Side-chain replacements in a nanobody against a Trypanosoma ubiquitin-like domain-containing protein

The target was a ubiquitin-like domain-containing protein from Trypanosoma, possibly a single domain of it: MTEGAAAQKITLRLTAKAGITETLPNMNCDPGETLGQVQARIKKKLKRPVLYLFVMRGSEGFIPTPDQTLESLLHAYAESDGQRELSIAVSTGIFHG

The starting binder was a nanobody, numbered sequentially along its chain: QVQLQESGGGLVQAGGSLRLSCAASGRTDYIFEMGWYRQAPGKERELVATIDTKGVKRYADSVRGRFTIARDNAKNTVYLQMNSLNPEDTAVYYCNADRYNPPSLSIRSYWGQGTQVTVSS

Structure prediction before any mutation:
Amino acid sequence: MTEGAAAQKITLRLTAKAGITETLPNMNCDPGETLGQVQARIKKKLKRPVLYLFVMRGSEGFIPTPDQTLESLLHAYAESDGQRELSIAVSTGIFHG
Amino acid sequence: QVQLQESGGGLVQAGGSLRLSCAASGRTDYIFEMGWYRQAPGKERELVATIDTKGVKRYADSVRGRFTIARDNAKNTVYLQMNSLNPEDTAVYYCNADRYNPPSLSIRSYWGQGTQVTVSS
Repeated sequence: MTEGAAAQKITLRLTAKAGITETLPNMNCDPGETLGQVQARIKKKLKRPVLYLFVMRGSEGFIPTPDQTLESLLHAYAESDGQRELSIAVSTGIFHG
Repeated sequence: QVQLQESGGGLVQAGGSLRLSCAASGRTDYIFEMGWYRQAPGKERELVATIDTKGVKRYADSVRGRFTIARDNAKNTVYLQMNSLNPEDTAVYYCNADRYNPPSLSIRSYWGQGTQVTVSS
């Protein structure tokens, strides 16, 4: 385990959507990191000022509030029991028709 | 809310060509990306090609250079031109449309019924 508190990391599986042509490797994140913090890291890495993150569950994806932690999102949206993985769609183009 | 109608599948000899079409109807406002996925028996559904509203295209490596995706914005229709087909391209091909829903700040993927493509040796 990487932490003395035994908090396990959460794997973010990133999927490119409209406007994203870059390869998006998985991210292993602390459960207390917020979605807003994740978004900021991705914007910086890709050097893109506008990104939208959708937490995916099956065919639906939602924009949660930026203050939600990855742990709370895992509890609400994880697709499989026991899996510490969130599916995140990354896009730039959804608001321009 | 979005209906997708696929056409153009069938049986073709290796080295041949097919053109798939997919027309979107219903709530087609805010569709921001359309594309094609395929699923062969015993395999997971995989991306083949997508095109967004700005014309940006993505292809699976296995089809790059052989398949071309195009969109007719006036008709909300996408096409997949499949050239130099080989037996590994045999699969059910599904049209996909992703639509943004502003009231709920969400996206939803819609799928067609699928059209069979069979490439014989």

All structures and binding effects described here were computed, and experiments would be needed to confirm them.

The first mutant combined T53P and S109F, and its predicted affinity was lower than that of the starting design. In the binder's CDR2, Thr53 had rested against target Gly97, whereas proline found no lasting partner. In CDR3, Phe109 kept the backbone hydrogen bond to target Ser59 but packed against Lys17 and Met56 instead of that serine. The new packing apparently did not offset the costs of the pair, and the starting design remained the current lead.

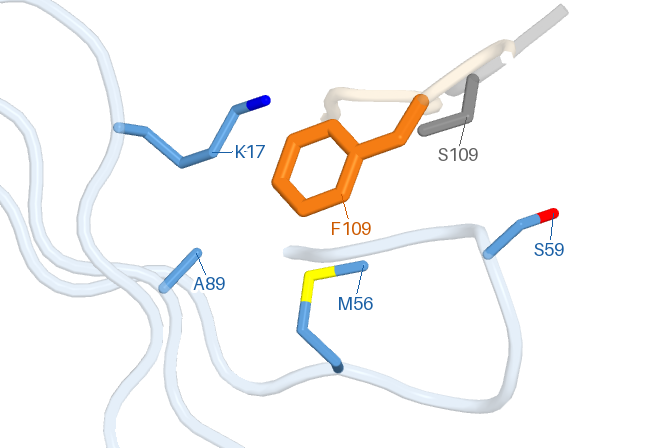
S109F beside target Lys17, Met56 and Ser59, with the old side chain gray, the new one orange and target residues blue. Only one of the repeated predictions is pictured each time, with dashes for its possible hydrogen bonds; the description keeps to bonds found in a majority of the models.

With P103A and I107F, both in CDR3, predicted affinity increased. Binder Ile107 had packed against target Phe54, Met56 and Gly61. Phenylalanine preserved these contacts and the backbone hydrogen bond to Gly61 while also reaching Lys17 and Ala89. The larger ring probably filled this mostly hydrophobic patch better, although Ala103, which like the proline had no regular contact, may have affected the loop's shape. Both replacements were carried forward.

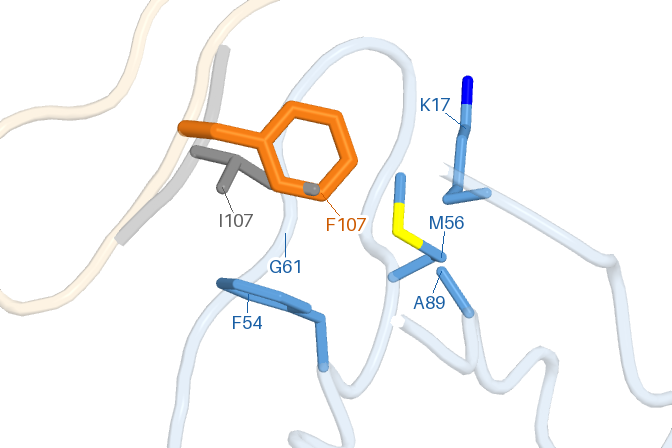
I107F among target Lys17, Phe54, Met56, Gly61 and Ala89.

Adding E33L in CDR1 and V56T in CDR2 gave a mutant predicted to bind more tightly. Binder Glu33 had touched target Ala18 and hydrogen-bonded to its backbone; leucine lay against Lys17 instead, whose long hydrocarbon stem can suit a nonpolar neighbor. Binder Thr56 settled against target Gly19, which valine had only grazed. Either change could have supplied the gain, and this mutant became the current lead.

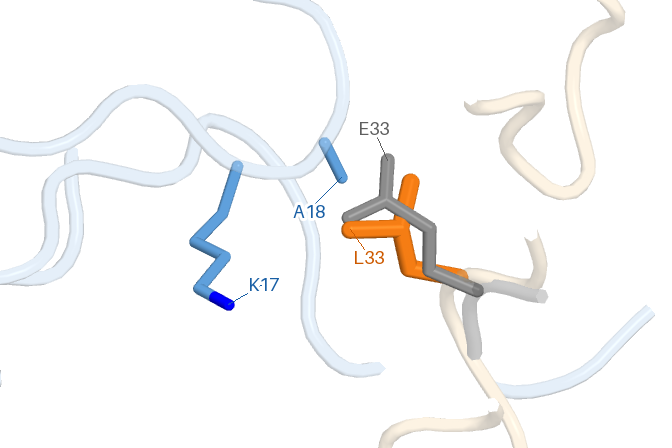
E33L next to target Lys17 and Ala18.

Predicted affinity decreased sharply with L33N and D52E. The polar Asn33 of the binder lost leucine's contact with target Lys17. In CDR2, Glu52 still packed against target Ala18 and hydrogen-bonded to the Gly19 backbone, as aspartate had, but other binder contacts with Gly19, Ile94 and His96 disappeared. Losing the leucine or accommodating a longer acid may have disturbed both loops, and neither replacement was kept.

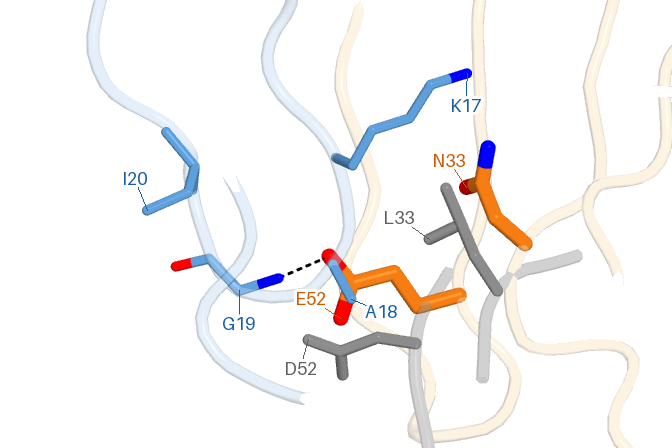
D52E and L33N along target Lys17, Ala18, Gly19 and Ile20.

The mutant carrying D29N and D52V was much less likely to bind than the current lead, by the model. Binder Val52 stayed against target Ala18, but its nonpolar side chain could not reproduce the hydrogen bond to the Gly19 backbone. That seemed the likelier cause, since binder position 29 gave up only a glancing contact with target His96.

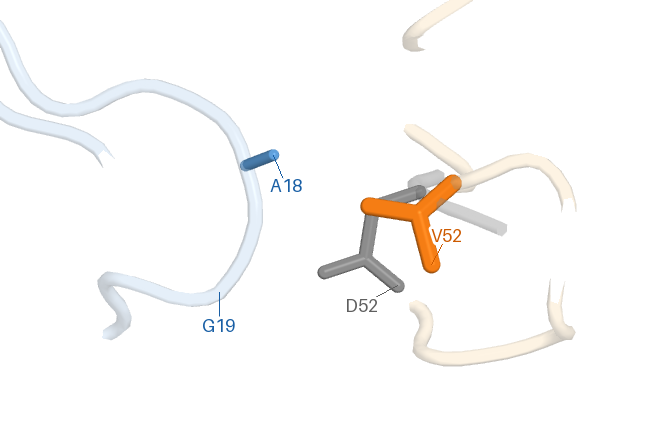
D52V beside target Ala18 and Gly19.

Y30G together with D98E lowered predicted affinity. In CDR1, glycine removed the ring that had leaned on target His96 and only brushed Ile94. In CDR3, Glu98 retained the salt bridge to target Lys17 and added packing against it, while binder Phe107 lost touch with that lysine. The missing ring, a more flexible loop or the longer acid could each have been responsible.

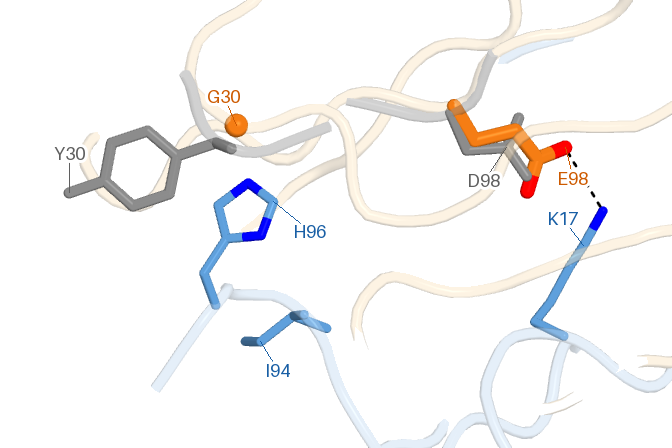
D98E and Y30G with target Lys17, Ile94 and His96.

When L33A was paired with T56V, the nanobody was predicted to bind far more weakly. Binder Ala33 no longer reached target Lys17 and scarcely met Ala18, while the restored Val56 lost the packing against target Gly19. The result was consistent with Leu33 and Thr56 supporting this part of the interface, without separating their contributions.

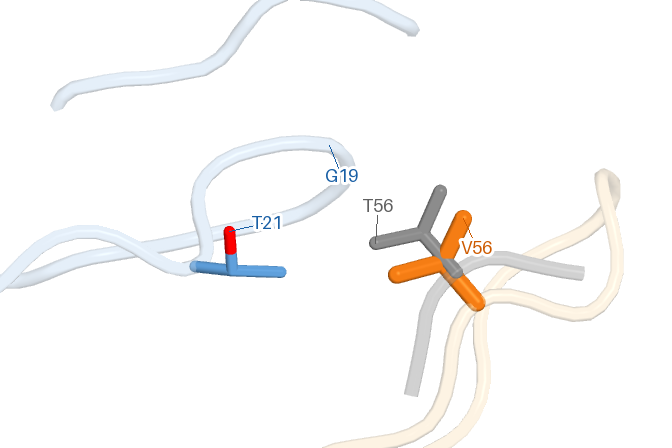
T56V near target Gly19 and Thr21.

A mutant with D29E and T56F had lower predicted affinity than the current lead. Binder Phe56 lay against target Gly19, as threonine had, so the extra bulk gained no new partner. Binder Glu29 lost only a marginal contact with target His96. These small differences did not clearly explain the decrease.

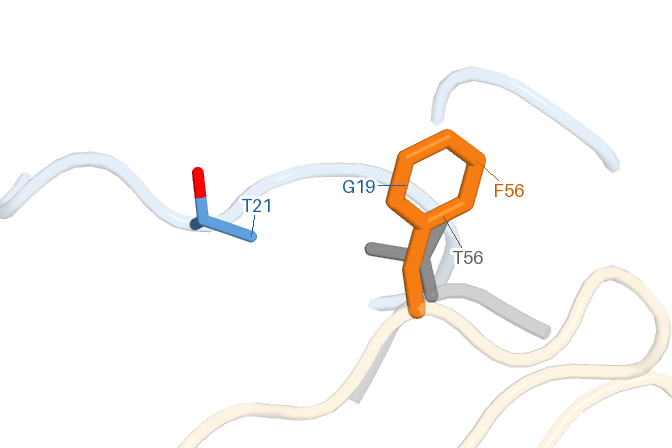
T56F near target Gly19 and Thr21.

The CDR1 replacements Y30S and F32L left predicted affinity essentially unchanged. Binder Ser30 kept little of tyrosine's contact with target His96, and binder Thr53 also parted from that histidine. However, Leu32 preserved the packing against target Ile94 and added Phe95, which binder Pro102 now touched too. Gains and losses may have balanced, and the current lead was retained.

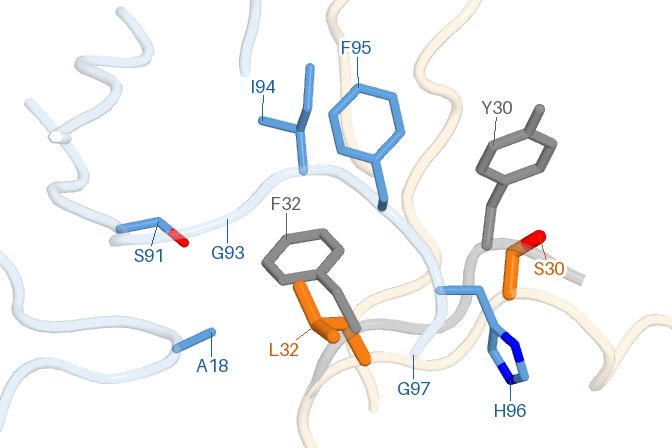
F32L and Y30S beside target Ile94, Phe95 and His96.

With D29T and F32Y, the nanobody was less likely to bind, by the model. Binder Tyr32 kept target Ile94, added Phe95 and His96, and hydrogen-bonded to the His96 backbone. Meanwhile, binder Tyr30 and Thr53 lost their packing against His96, and position 29 lost its faint contact there. The tyrosine may have made its new interactions at the expense of existing ones.

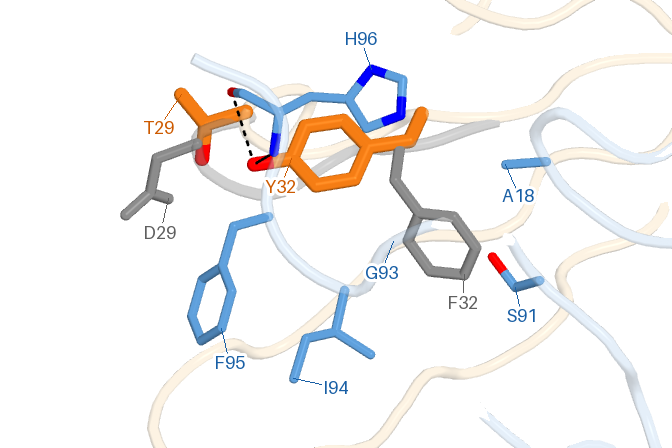
F32Y and D29T beside target Ile94, Phe95 and His96.

Combining L33W with R108K produced a large decrease in predicted affinity. The binder's bulky Trp33 lay against target Ala18 and Phe95 instead of Lys17. In CDR3, Lys108 still touched target Glu60 but lacked arginine's salt bridge, so conserving the charge had not conserved the interaction. Both changes were plausible contributors.

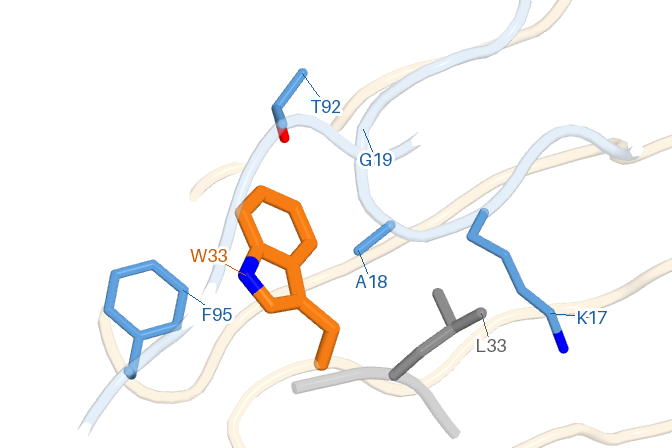
L33W among target Lys17, Ala18 and Phe95.

Predicted affinity was much lower for the mutant bearing T56D and Y100K. Binder Asp56 lost threonine's contact with target Gly19. In CDR3, Tyr100 had spanned target Phe54 and Ile94, whereas lysine reached only Ile94. A flexible, charged side chain was probably a poor substitute for a ring on these hydrophobic residues, although its effect was not isolated.

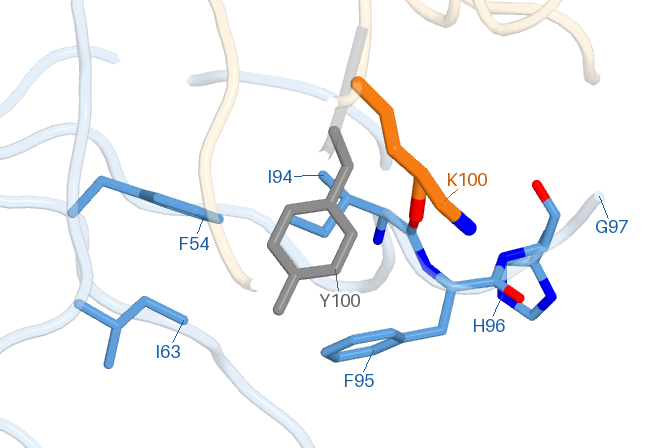
Y100K with target Phe54, Ile94 and Phe95.

The adjacent replacements F32Y and L33P gave a mutant predicted to bind much more weakly. Binder Tyr32 met target Phe95 and Gly97 in place of Ile94, and binder Pro33 met Ala18 in place of Lys17. The nanobody also shifted on the target, and its Tyr30 and Thr56 lost their packing. Proline restricts the backbone and may have reshaped CDR1.

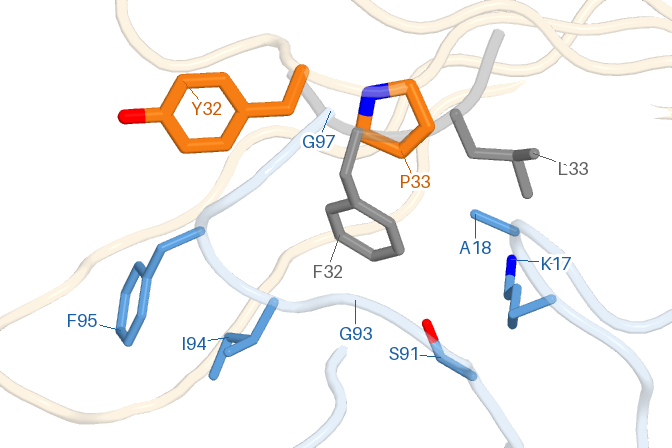
F32Y and L33P with target Lys17, Ala18, Ile94, Phe95 and Gly97.

D98E and S106D made the nanobody far less likely to bind, by the model. In the current lead, Asp98 formed a salt bridge with target Lys17, and Ser106 rested against target Phe62. The mutant could not be placed reliably, so its contacts were unknown. Because Glu98 had earlier preserved the salt bridge, the new charge near Phe62 was a reasonable suspect, alone or in combination.

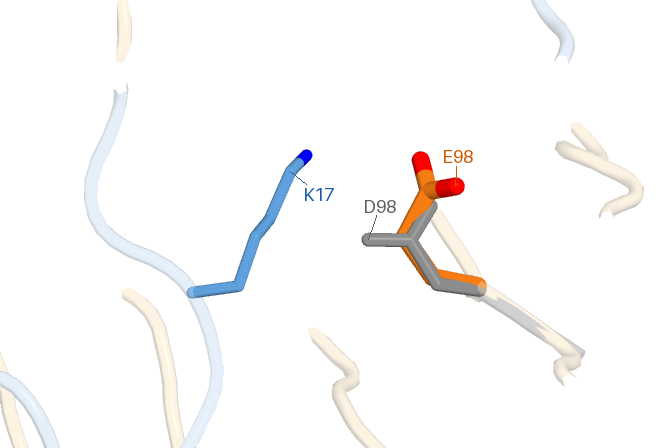
D98E beside target Lys17, with the mutant superimposed on the current lead's pose.

Predicted affinity increased with I31L and S104R. In CDR3, Ser104 had lacked a steady partner, but arginine formed a salt bridge with target Glu60, which already paired with binder Arg108. In CDR1, Leu31 only skimmed target His96, much as isoleucine had, while binder Tyr30 gained contact with target Phe95. The added charge pair was the simplest explanation, though it was not tested alone. Both replacements entered the current lead.

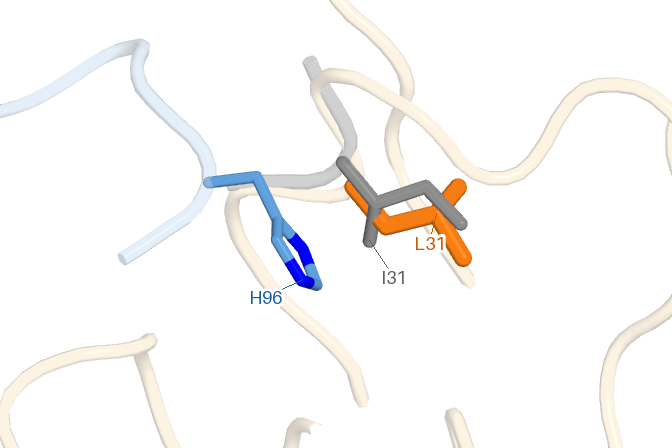
I31L near target His96.

The mutant with D98Q and L105W had far lower predicted affinity, and its modelled position was too uncertain to assign contacts. Neutral glutamine could not replace the salt bridge from binder Asp98 to target Lys17. Binder Leu105 had shared a backbone hydrogen bond with target Ile63, which tryptophan could in principle retain, although its bulk might have interfered.

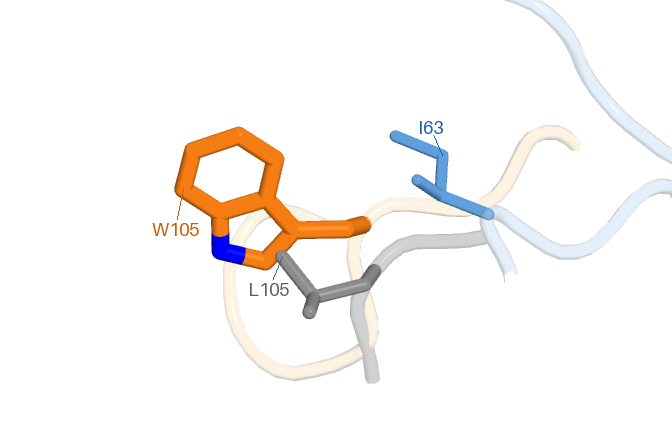
L105W beside target Ile63, with the mutant overlaid on the current lead's pose.

After F32K and F107H, the nanobody was predicted to bind far more weakly. Binder Phe32 had contacted target Ile94, and binder Phe107 had covered the patch around target Phe54 and Met56. No dependable arrangement emerged for the mutant, but placing charged or more polar groups at both sites presumably undermined hydrophobic packing.

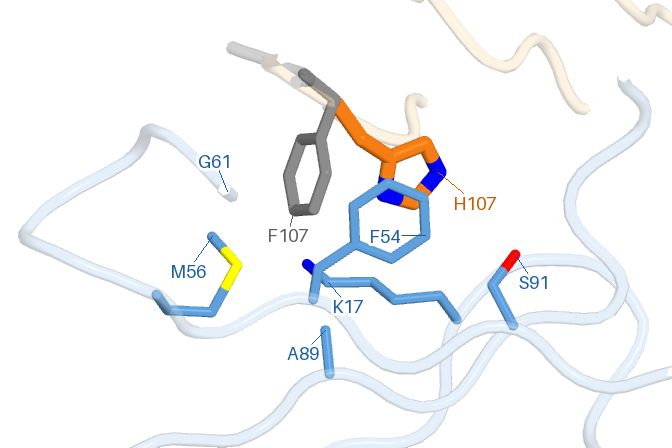
F107H among target Lys17, Phe54, Met56, Gly61 and Ala89.

F32M with D98L decreased predicted affinity greatly, leaving no trustworthy model of the contacts. Methionine put a flexible chain where binder Phe32 had met target Ile94, and binder Leu98 offered no charge to target Lys17. Since leucine had been tolerated at position 32 in an earlier pair, the missing acid seemed the likelier cause. Neither replacement was kept.

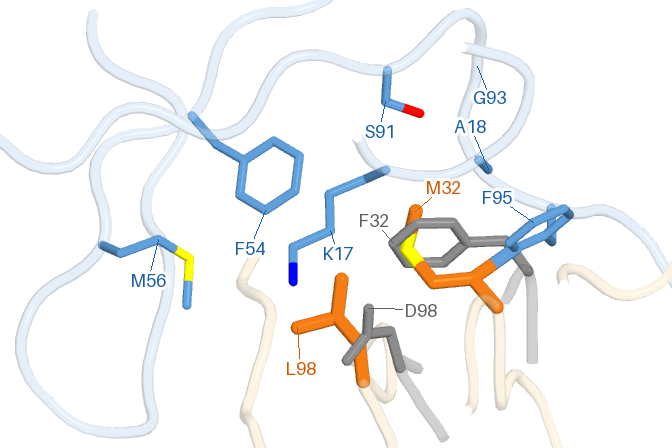
F32M and D98L near target Lys17, Ala18 and Phe95, with the mutant set onto the current lead's pose.

The best design overall carried I31L, E33L, V56T, P103A, S104R and I107F. Its predicted affinity was much higher than that of the starting nanobody, and its interface was modelled with confidence.

Its sequence was: QVQLQESGGGLVQAGGSLRLSCAASGRTDYLFLMGWYRQAPGKERELVATIDTKGTKRYADSVRGRFTIARDNAKNTVYLQMNSLNPEDTAVYYCNADRYNPARLSFRSYWGQGTQVTVSS

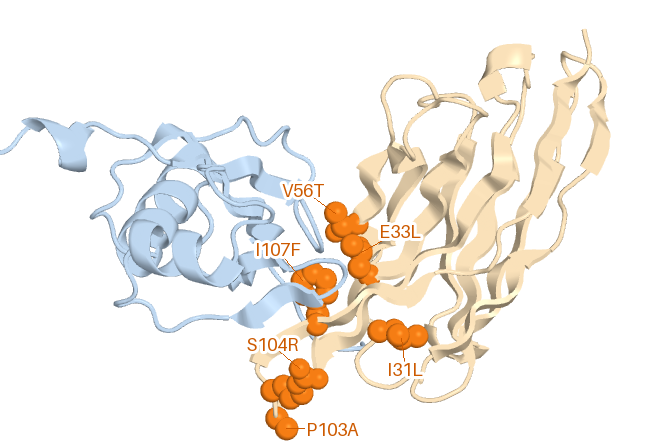
The final complex, with the target pale blue, the binder pale orange and side chains that differ from the start as orange spheres.

Taken together, the predictions favored a CDR3 that combined aromatic packing with complementary charges. Binder Phe107 covered the target patch around Phe54, Met56 and Ala89, and binder Tyr100 spanned target Phe54 and Ile94. The binder's short acid Asp98 paired with target Lys17, and its arginines at 104 and 108 paired with target Glu60. A small, neutral Ser106 sat against target Phe62, while backbone hydrogen bonds joined binder positions 105, 107 and 109 to target Ile63, Gly61 and Ser59.

In the other binder loops, the predictions favored a hydrophobic phenylalanine or perhaps leucine at 32 against target Ile94, leucine at 33 against target Lys17, and the compact, polar Asp52 and Thr56 beside target Gly19. They disfavored mutants that removed the acid at 98, put charge against the hydrophobic surfaces, exchanged Arg108 for lysine, or replaced Leu33 or Asp52. Because replacements were made in pairs, these preferences for individual positions remained inferences.